Target, a UspA domain-containing protein from seed plants: MEQERKEKEKKKVMVAIDDSECSHYSLTWALENLADTIRNSELVVFTVQPTNSDFAYTYASSFGAAPPELIESILANHKKFALALLDKAKDICANHGIVAEAVTEVGDPKEAICEAVEKHNIKLLVLGSHGRGAVKRALLGSVSNYCVHNAKCPVLVVRKQE

Starting binder, an 88-residue minibinder: DDDESIEVLLAALRELARNAAKKGNRKPPEILVTVHGDLPPEFYDELKTNFKVVEVDDDDDDDDDDDDKGSRYIIKIRLDARARLRRR

In silico complex, binder last:
Amino acid sequence: MEQERKEKEKKKVMVAIDDSECSHYSLTWALENLADTIRNSELVVFTVQPTNSDFAYTYASSFGAAPPELIESILANHKKFALALLDKAKDICANHGIVAEAVTEVGDPKEAICEAVEKHNIKLLVLGSHGRGAVKRALLGSVSNYCVHNAKCPVLVVRKQE
Amino acid sequence: DDDESIEVLLAALRELARNAAKKGNRKPPEILVTVHGDLPPEFYDELKTNFKVVEVDDDDDDDDDDDDKGSRYIIKIRLDARARLRRR
């Protein structure tokens, strides 16, 4: 007997991730500490595929325009890495009983996250305080700092205390 | 639209308050919350009741004000097991 549920517009919560410990901590923390909020929402897990612009610029300085096949390979690797990261994140969510929508976009991380917030009508954005490779004494990394000032929804930044 | 975002934020903060009461969290994370636009006064009262509000950073609101008073507030909230979030 199929159960009919009354359709309701659910609000979306986004967790933006990369391959950093801060990002993994923030996702796990949200699933453990915001479980009810997440269950009453649609969870989106988001990551950014870097562009090839830094590579293309560096290559052009030494060798002229990069061959199209090289550019394609780099972008394909970025996409493959992003999809693998999202698959892992969905597995983590599933282990907490949460079905997450996985989304990825190409771009600069700080800009792409803010654009995704608008594109997907996100009502709450969750981030780690720092991204990959950050070793800073500042409270926020560059991505999280940009998002707290520019995202069109409330931003909840999680920083693991030591 | 802003109201929906505030509702989700408040639901999250209330859940954090309930979870802090359960505690085994010896080292809770520091939480930074941003809110865009003006919060209704009752939300501020609820925040102060449920959390120790450590800092409100509005330095960035002064220099790029599209509507006169700044449209963004940055609220730093530290989850504090001593805050009696279930006590009123």
């Amino acid at each position: 007997m199929e159960q009919e549920r009354k359709e309701k517009e659910k609000k979306k919560v986004m967790v933006a991730i990369d391959d950093s410990e801060c990002s993994h901590y923030s996702l796990t923390w949200a699933l453990e500490n915001l479980a009810d909020t997440i269950r009453n929402s649609e969870l989106v897990v988001f990551t950014v595929q870097p562009t090839n612009s830094d590579f293309a610029y560096t290559y052009a300085s030494s060798f002229g325009a990069a061959p199209p096949e090289l550019i394609e390979s780099i972008l394909a690797n970025h996409k493959k890495f992003a999809l693998a990261l999202l698959d892992k994140a969905k597995d983590i969510c599933a282990n907490h009983g949460i079905v997450a929508e996985a989304v990825t976009e190409v771009g600069d991380p700080k800009e792409a996250i803010c654009e995704a917030v608008e594109k997907h009508n996100i009502k709450l954005l969750v981030l780690g305080s720092h991204g990959r490779g950050a070793v800073k004494r500042a409270l926020l990394g560059s991505v999280s700092n940009y998002c707290v000032h520019n995202a069109k929804c409330p931003v909840l930044v999680v920083r693991k205390q030591e | 639209d802003d109201d929906e975002s505030i509702e989700v934020l408040l639901a999250a903060l209330r859940e954090l308050a309930r979870n802090a009461a359960k505690k085994g969290n010896r080292k809770p994370p520091e939480i930074l919350v941003t809110v865009h636009g003006d919060l209704p006064p009752e939300f501020y009262d609820e925040l102060k009741t449920n959390f120790k509000v450590v800092e409100v950073d509005d330095d960035d609101d002064d220099d790029d004000d599209d509507d006169d008073k700044g449209s963004r507030y940055i609220i730093k909230i530290r989850l504090d097991a001593r805050a009696r979030l279930r006590r009123r």

The binder's first helix lies across target W29 to T37 and reaches K11, K123, L124 and P154. Its first strand pairs with the target strand running from V155 to R159, and its third strand passes target L139 and H149. The structures and every effect on binding described here come from computation, not experiment. Edits always refer to the binder, and each candidate is built on and compared with the incumbent, the best design so far.

The first candidate combines E7→Q, E15→I and L32→F, and it ranks lower than the start. Q7 gives up a salt bridge to target K11. Isoleucine cannot reproduce the hydrogen bonds that E15 makes to the target backbone at A35, D36 and T37, while F32 keeps the strand pairing. The lost polar contacts are a plausible cause, though the edits are not separated.

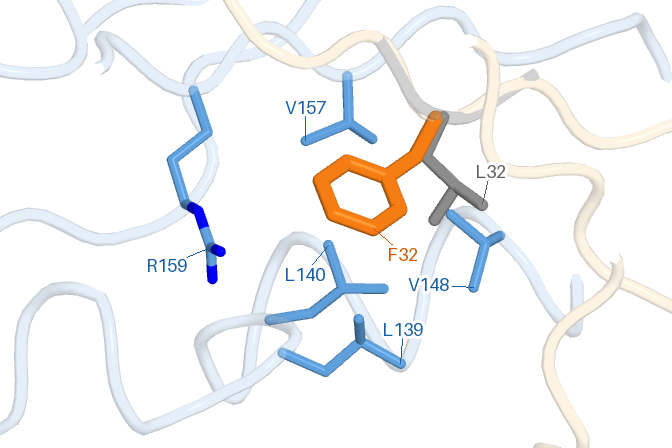
L32→F near target L139, L140, V157 and R159, with the old side chain gray, the new one orange and target residues blue. Each close-up shows one of several predicted models, with close polar atoms joined by dashes; the text goes by what most predictions agree on, which may be fewer bonds.

With V8→K, E15→L and I31→L, the modelled interaction gets much weaker, and no reliable pose emerges. In the incumbent, V8 sits against target L124 and two lysines, K11 and K123. Another lysine there probably brings repulsion, and L15 again removes the hydrogen-bonding side chain.

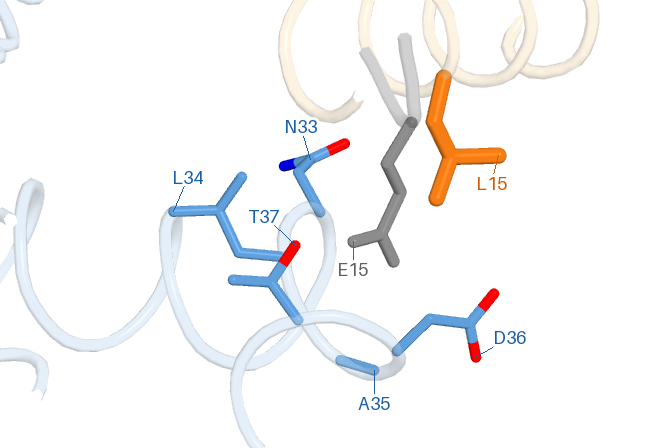
E15→L beside target N33 through T37.

I31→G, L32→E and H36→N together leave the rank about the same. The binder shifts, and G31 loses the contacts isoleucine had with target W29 and L156. The binder's new E32 forms a salt bridge with target R159, and its V33 moves against W29. The new contacts may offset the old.

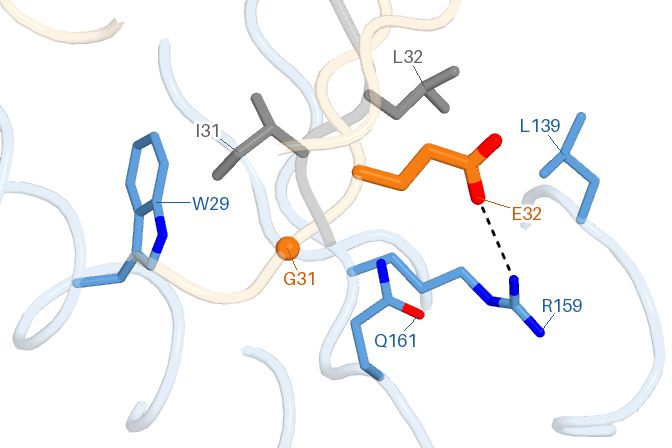
L32→E and I31→G near target W29, L139, R159 and Q161, with the old binder laid onto the new pose.

Next come P29→A, E30→D and I31→V, with little change in the modelled interaction. A29 retains target W29 but no longer reaches Y25 or V158. D30 trades the salt bridge with target R159 for a hydrogen bond to Q161, and V31 covers the same residues as isoleucine. The backbone bond to R159 survives, which may explain why smaller side chains suffice.

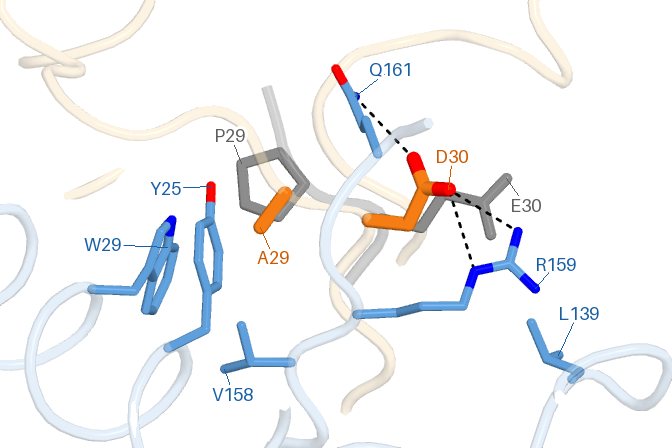
P29→A and E30→D near target Y25, W29, V158, R159 and Q161.

The candidate carrying E30→Y, L32→H and T34→I ranks roughly level with the incumbent. Y30 only grazes the target, and I34 keeps its contact with target V148 but loses the hydrogen bonds to V155. H32 stays paired with target V157 and adds L139. This strand appears fairly forgiving.

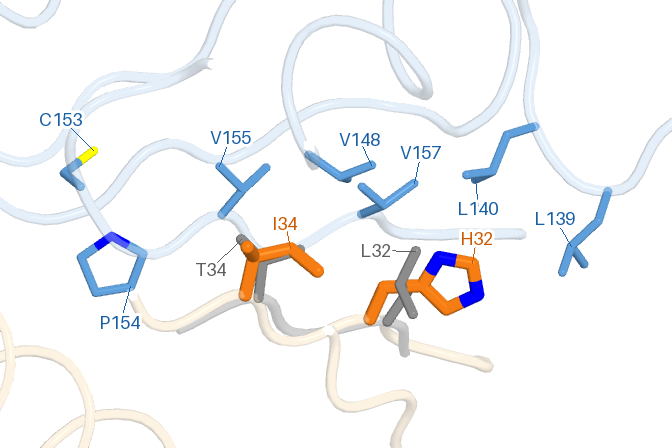
L32→H and T34→I near target L139, L140, V148, V155 and V157.

V8→K, A12→Q and T34→F produce a far lower rank. There is no trustworthy pose to inspect. Lysine at position 8 is shared with the earlier collapse, making it a suspect, but bulkier residues could also crowd target L34, where A12 sits, or V148, where T34 sits.

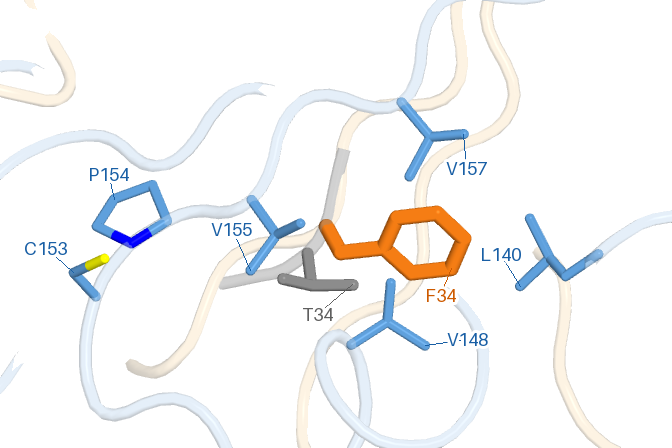
T34→F near target L140, V148, V155 and V157.

On its own, R72→F makes no real difference to the rank. The arginine lies against target H149 and hydrogen bonds to its backbone, whereas phenylalanine makes no lasting contact. Binder H36 picks up contacts with target V148 and H149, perhaps compensating.

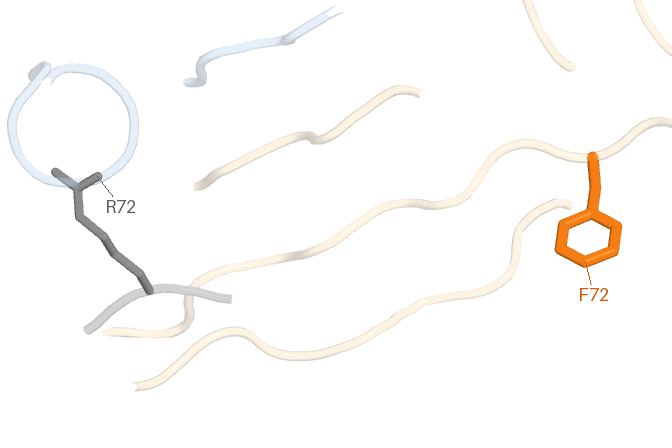
R72→F with the old binder laid onto the new pose and no target residue close enough to draw.

For R18→Y, L32→M and R72→N, the modelled interaction is essentially unchanged. Y18 drops the salt bridge to target D36, and N72 lets go of H149. M32 rests on target L139 and L140 with its backbone pairing intact. Neither arginine seems essential in this setting.

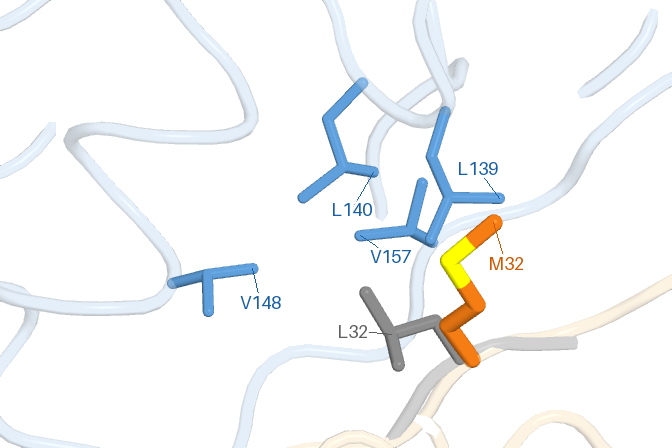
L32→M near target L139, L140, V148 and V157.

N19→D also ranks alongside the incumbent. Asparagine donates a hydrogen bond to the backbone of target N33, while aspartate, which lacks the amide donor, hardly meets that residue. The bond apparently contributes little.

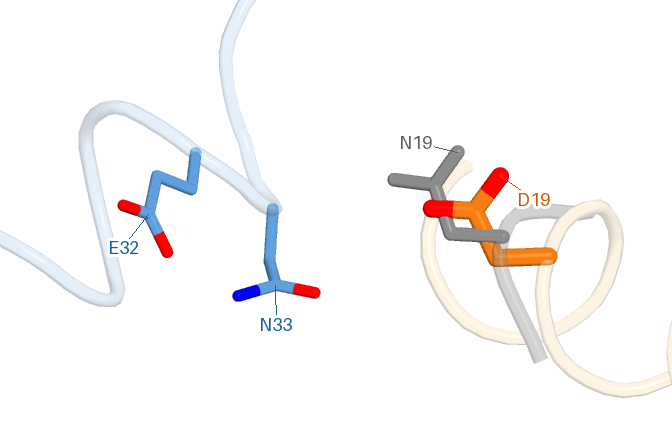
N19→D beside target E32 and N33.

Combining V8→D, E15→R and H36→S sends the rank far lower, with no dependable pose. D8 would put a charge against target L124, and R15 would offer hydrogen-bond donors where glutamate supplies acceptors. Serine may also miss the bond H36 makes to target A151. Both signs of charge at position 8 have now accompanied a collapse, though never as a lone edit.

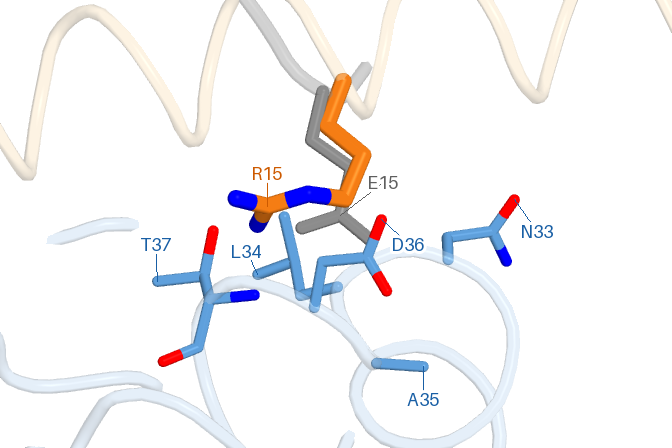
E15→R beside target N33 through T37, with the variant laid onto the earlier design's pose.

With L16→Y alone, the modelled interaction gets stronger, and this candidate becomes the incumbent. Leucine touches target W29, N33 and L34, and tyrosine keeps the first two. Binder L9 and V33 now reach target L156, while I31 leaves it. The broad aromatic ring probably suits the tryptophan surface better, and the surrounding repacking may help too.

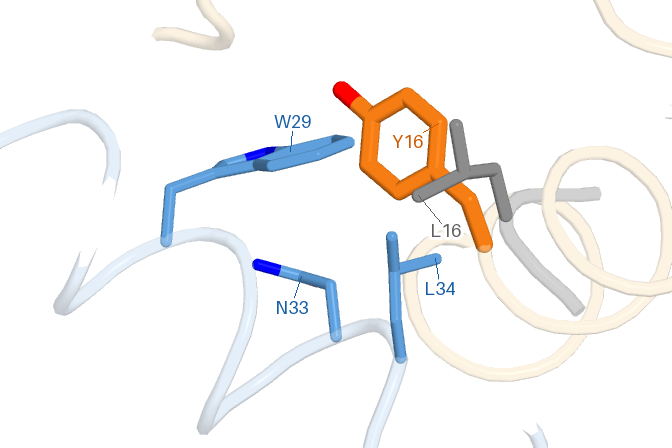
L16→Y beside target W29, N33 and L34.

Y16→R, made on that new incumbent, ranks lower. Arginine still lies against target W29 but loses N33, and binder L9 and V33 lose target L156. Since all three residues seen at position 16 touch W29, contact alone is evidently not enough. A flat, uncharged ring seems the best fit among them.

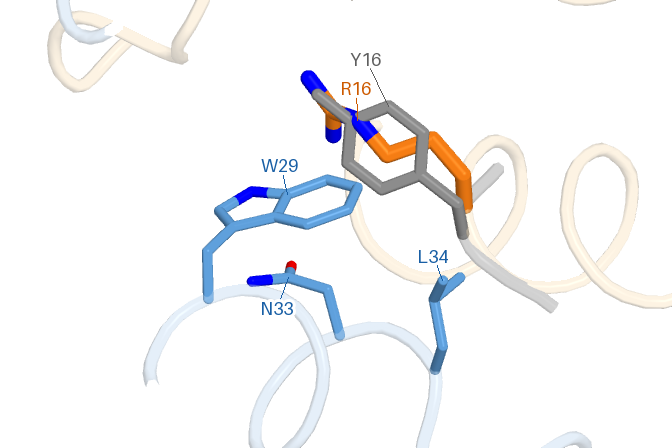
Y16→R beside target W29, N33 and L34.

A12→F, I31→F and R72→M make the modelled interaction much weaker. Yet F12 extends from target L34 to V13, T37 and L124, and F31 adds L156 and V158. M72 loses its hydrogen bonds to the target backbone, and binder L9 comes off target L156. The contacts do not readily explain so large a drop. One possibility is that the two rings overfill the space between the proteins.

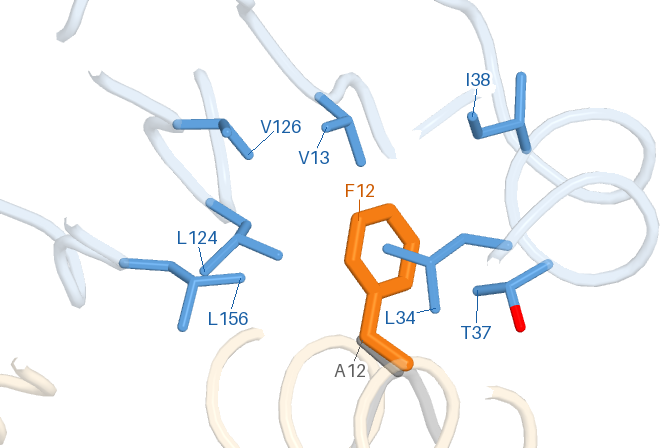
A12→F among target V13, L34, T37, L124 and L156.

The candidate with V8→L, E15→D and T34→S ranks higher and takes over as incumbent. L8 offers more hydrocarbon to the same target residues, K11, K123 and L124. D15 preserves the hydrogen bonds to target A35, D36 and T37, despite the like charge on D36. S34 keeps the pairing with target V155 and adds a hydrogen bond to the V148 backbone. Each edit retains the chemistry of its position, and none can be credited alone.

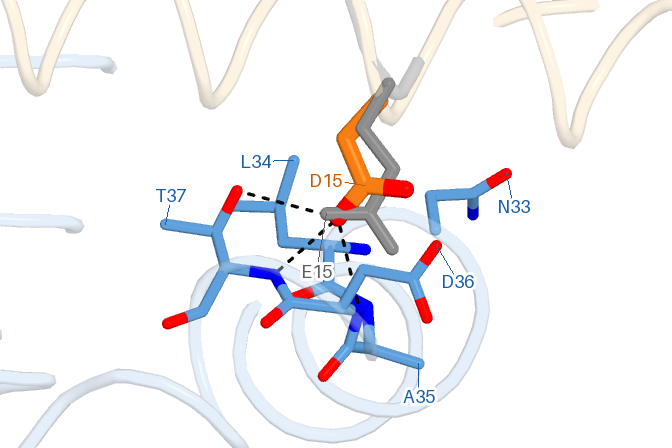
E15→D beside target N33 through T37.

D1→S, N19→S and D68→E strengthen the modelled interaction further, and all three are carried forward. S1 keeps target P154 but releases C153. S19 hydrogen bonds to target N33 itself instead of to its backbone. E68, one methylene longer than the previously unengaged aspartate, forms a salt bridge with target K152. Those new bonds may outweigh the loss of two backbone bonds at binder D15, but the edits are not tested individually.

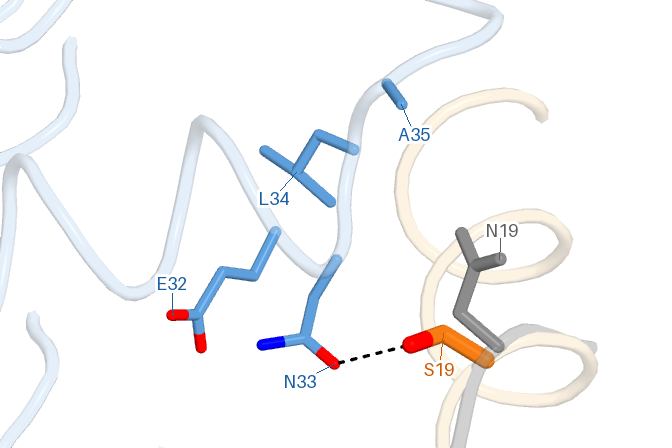
N19→S beside target E32, N33, L34 and A35.

D60→G leaves the rank about where it is, so the incumbent stays. Neither residue has a persistent target contact, as might be expected within this long acidic loop. Elsewhere, binder D15 regains a backbone bond to target D36, and binder K23 loses a salt bridge to target E32.

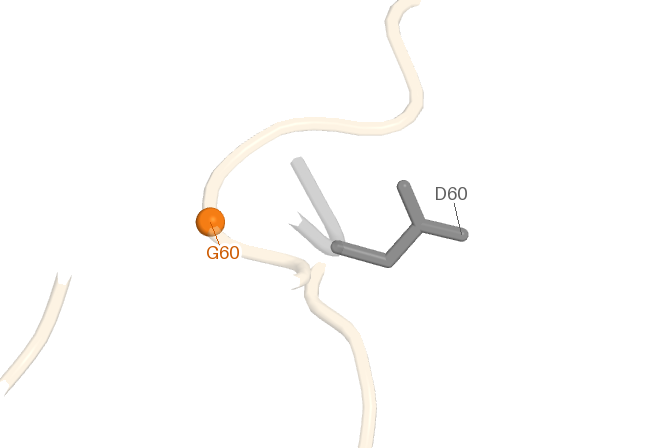
D60→G with the old binder laid onto the new pose and no target residue near enough to draw.

The best design overall carries D1→S, V8→L, E15→D, L16→Y, N19→S, T34→S and D68→E. It ranks far higher than the start and has a confidently predicted interface.

Final binder: SDDESIELLLAALRDYARSAAKKGNRKPPEILVSVHGDLPPEFYDELKTNFKVVEVDDDDDDDDDDDEKGSRYIIKIRLDARARLRRR

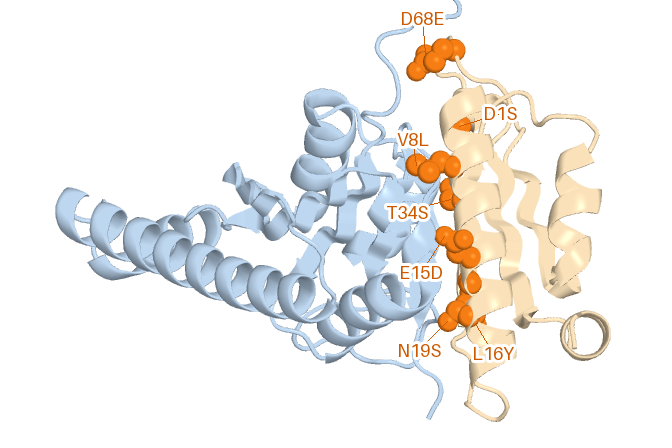
The final complex, with the target pale blue, the binder pale orange and the side chains that differ from the start as orange spheres.

For this target, the predictions favor a closely fitted helix beside a paired strand. On the binder's helix, they favor aliphatic residues at 8 and 9 against target L124, a small residue at 12 against L34, and a carboxylate at 15 to accept hydrogen bonds around T37. Tyrosine at 16, against target W29 and N33, has the clearest support because single edits isolate it.

Along binder positions 30 to 34, the best design pairs its backbone with target R159, V157 and V155, but many side chains are tolerated. Serine at 34 and 19 and a glutamate at 68 reaching target K152 all belong to higher-ranking combinations. The arginines at 18 and 72 appear replaceable.

The predictions argue against arginine at 16. Less certainly, since these edits come in groups, they also disfavor a charge at 8, bulk at 12, and a hydrophobic or positive side chain at 15.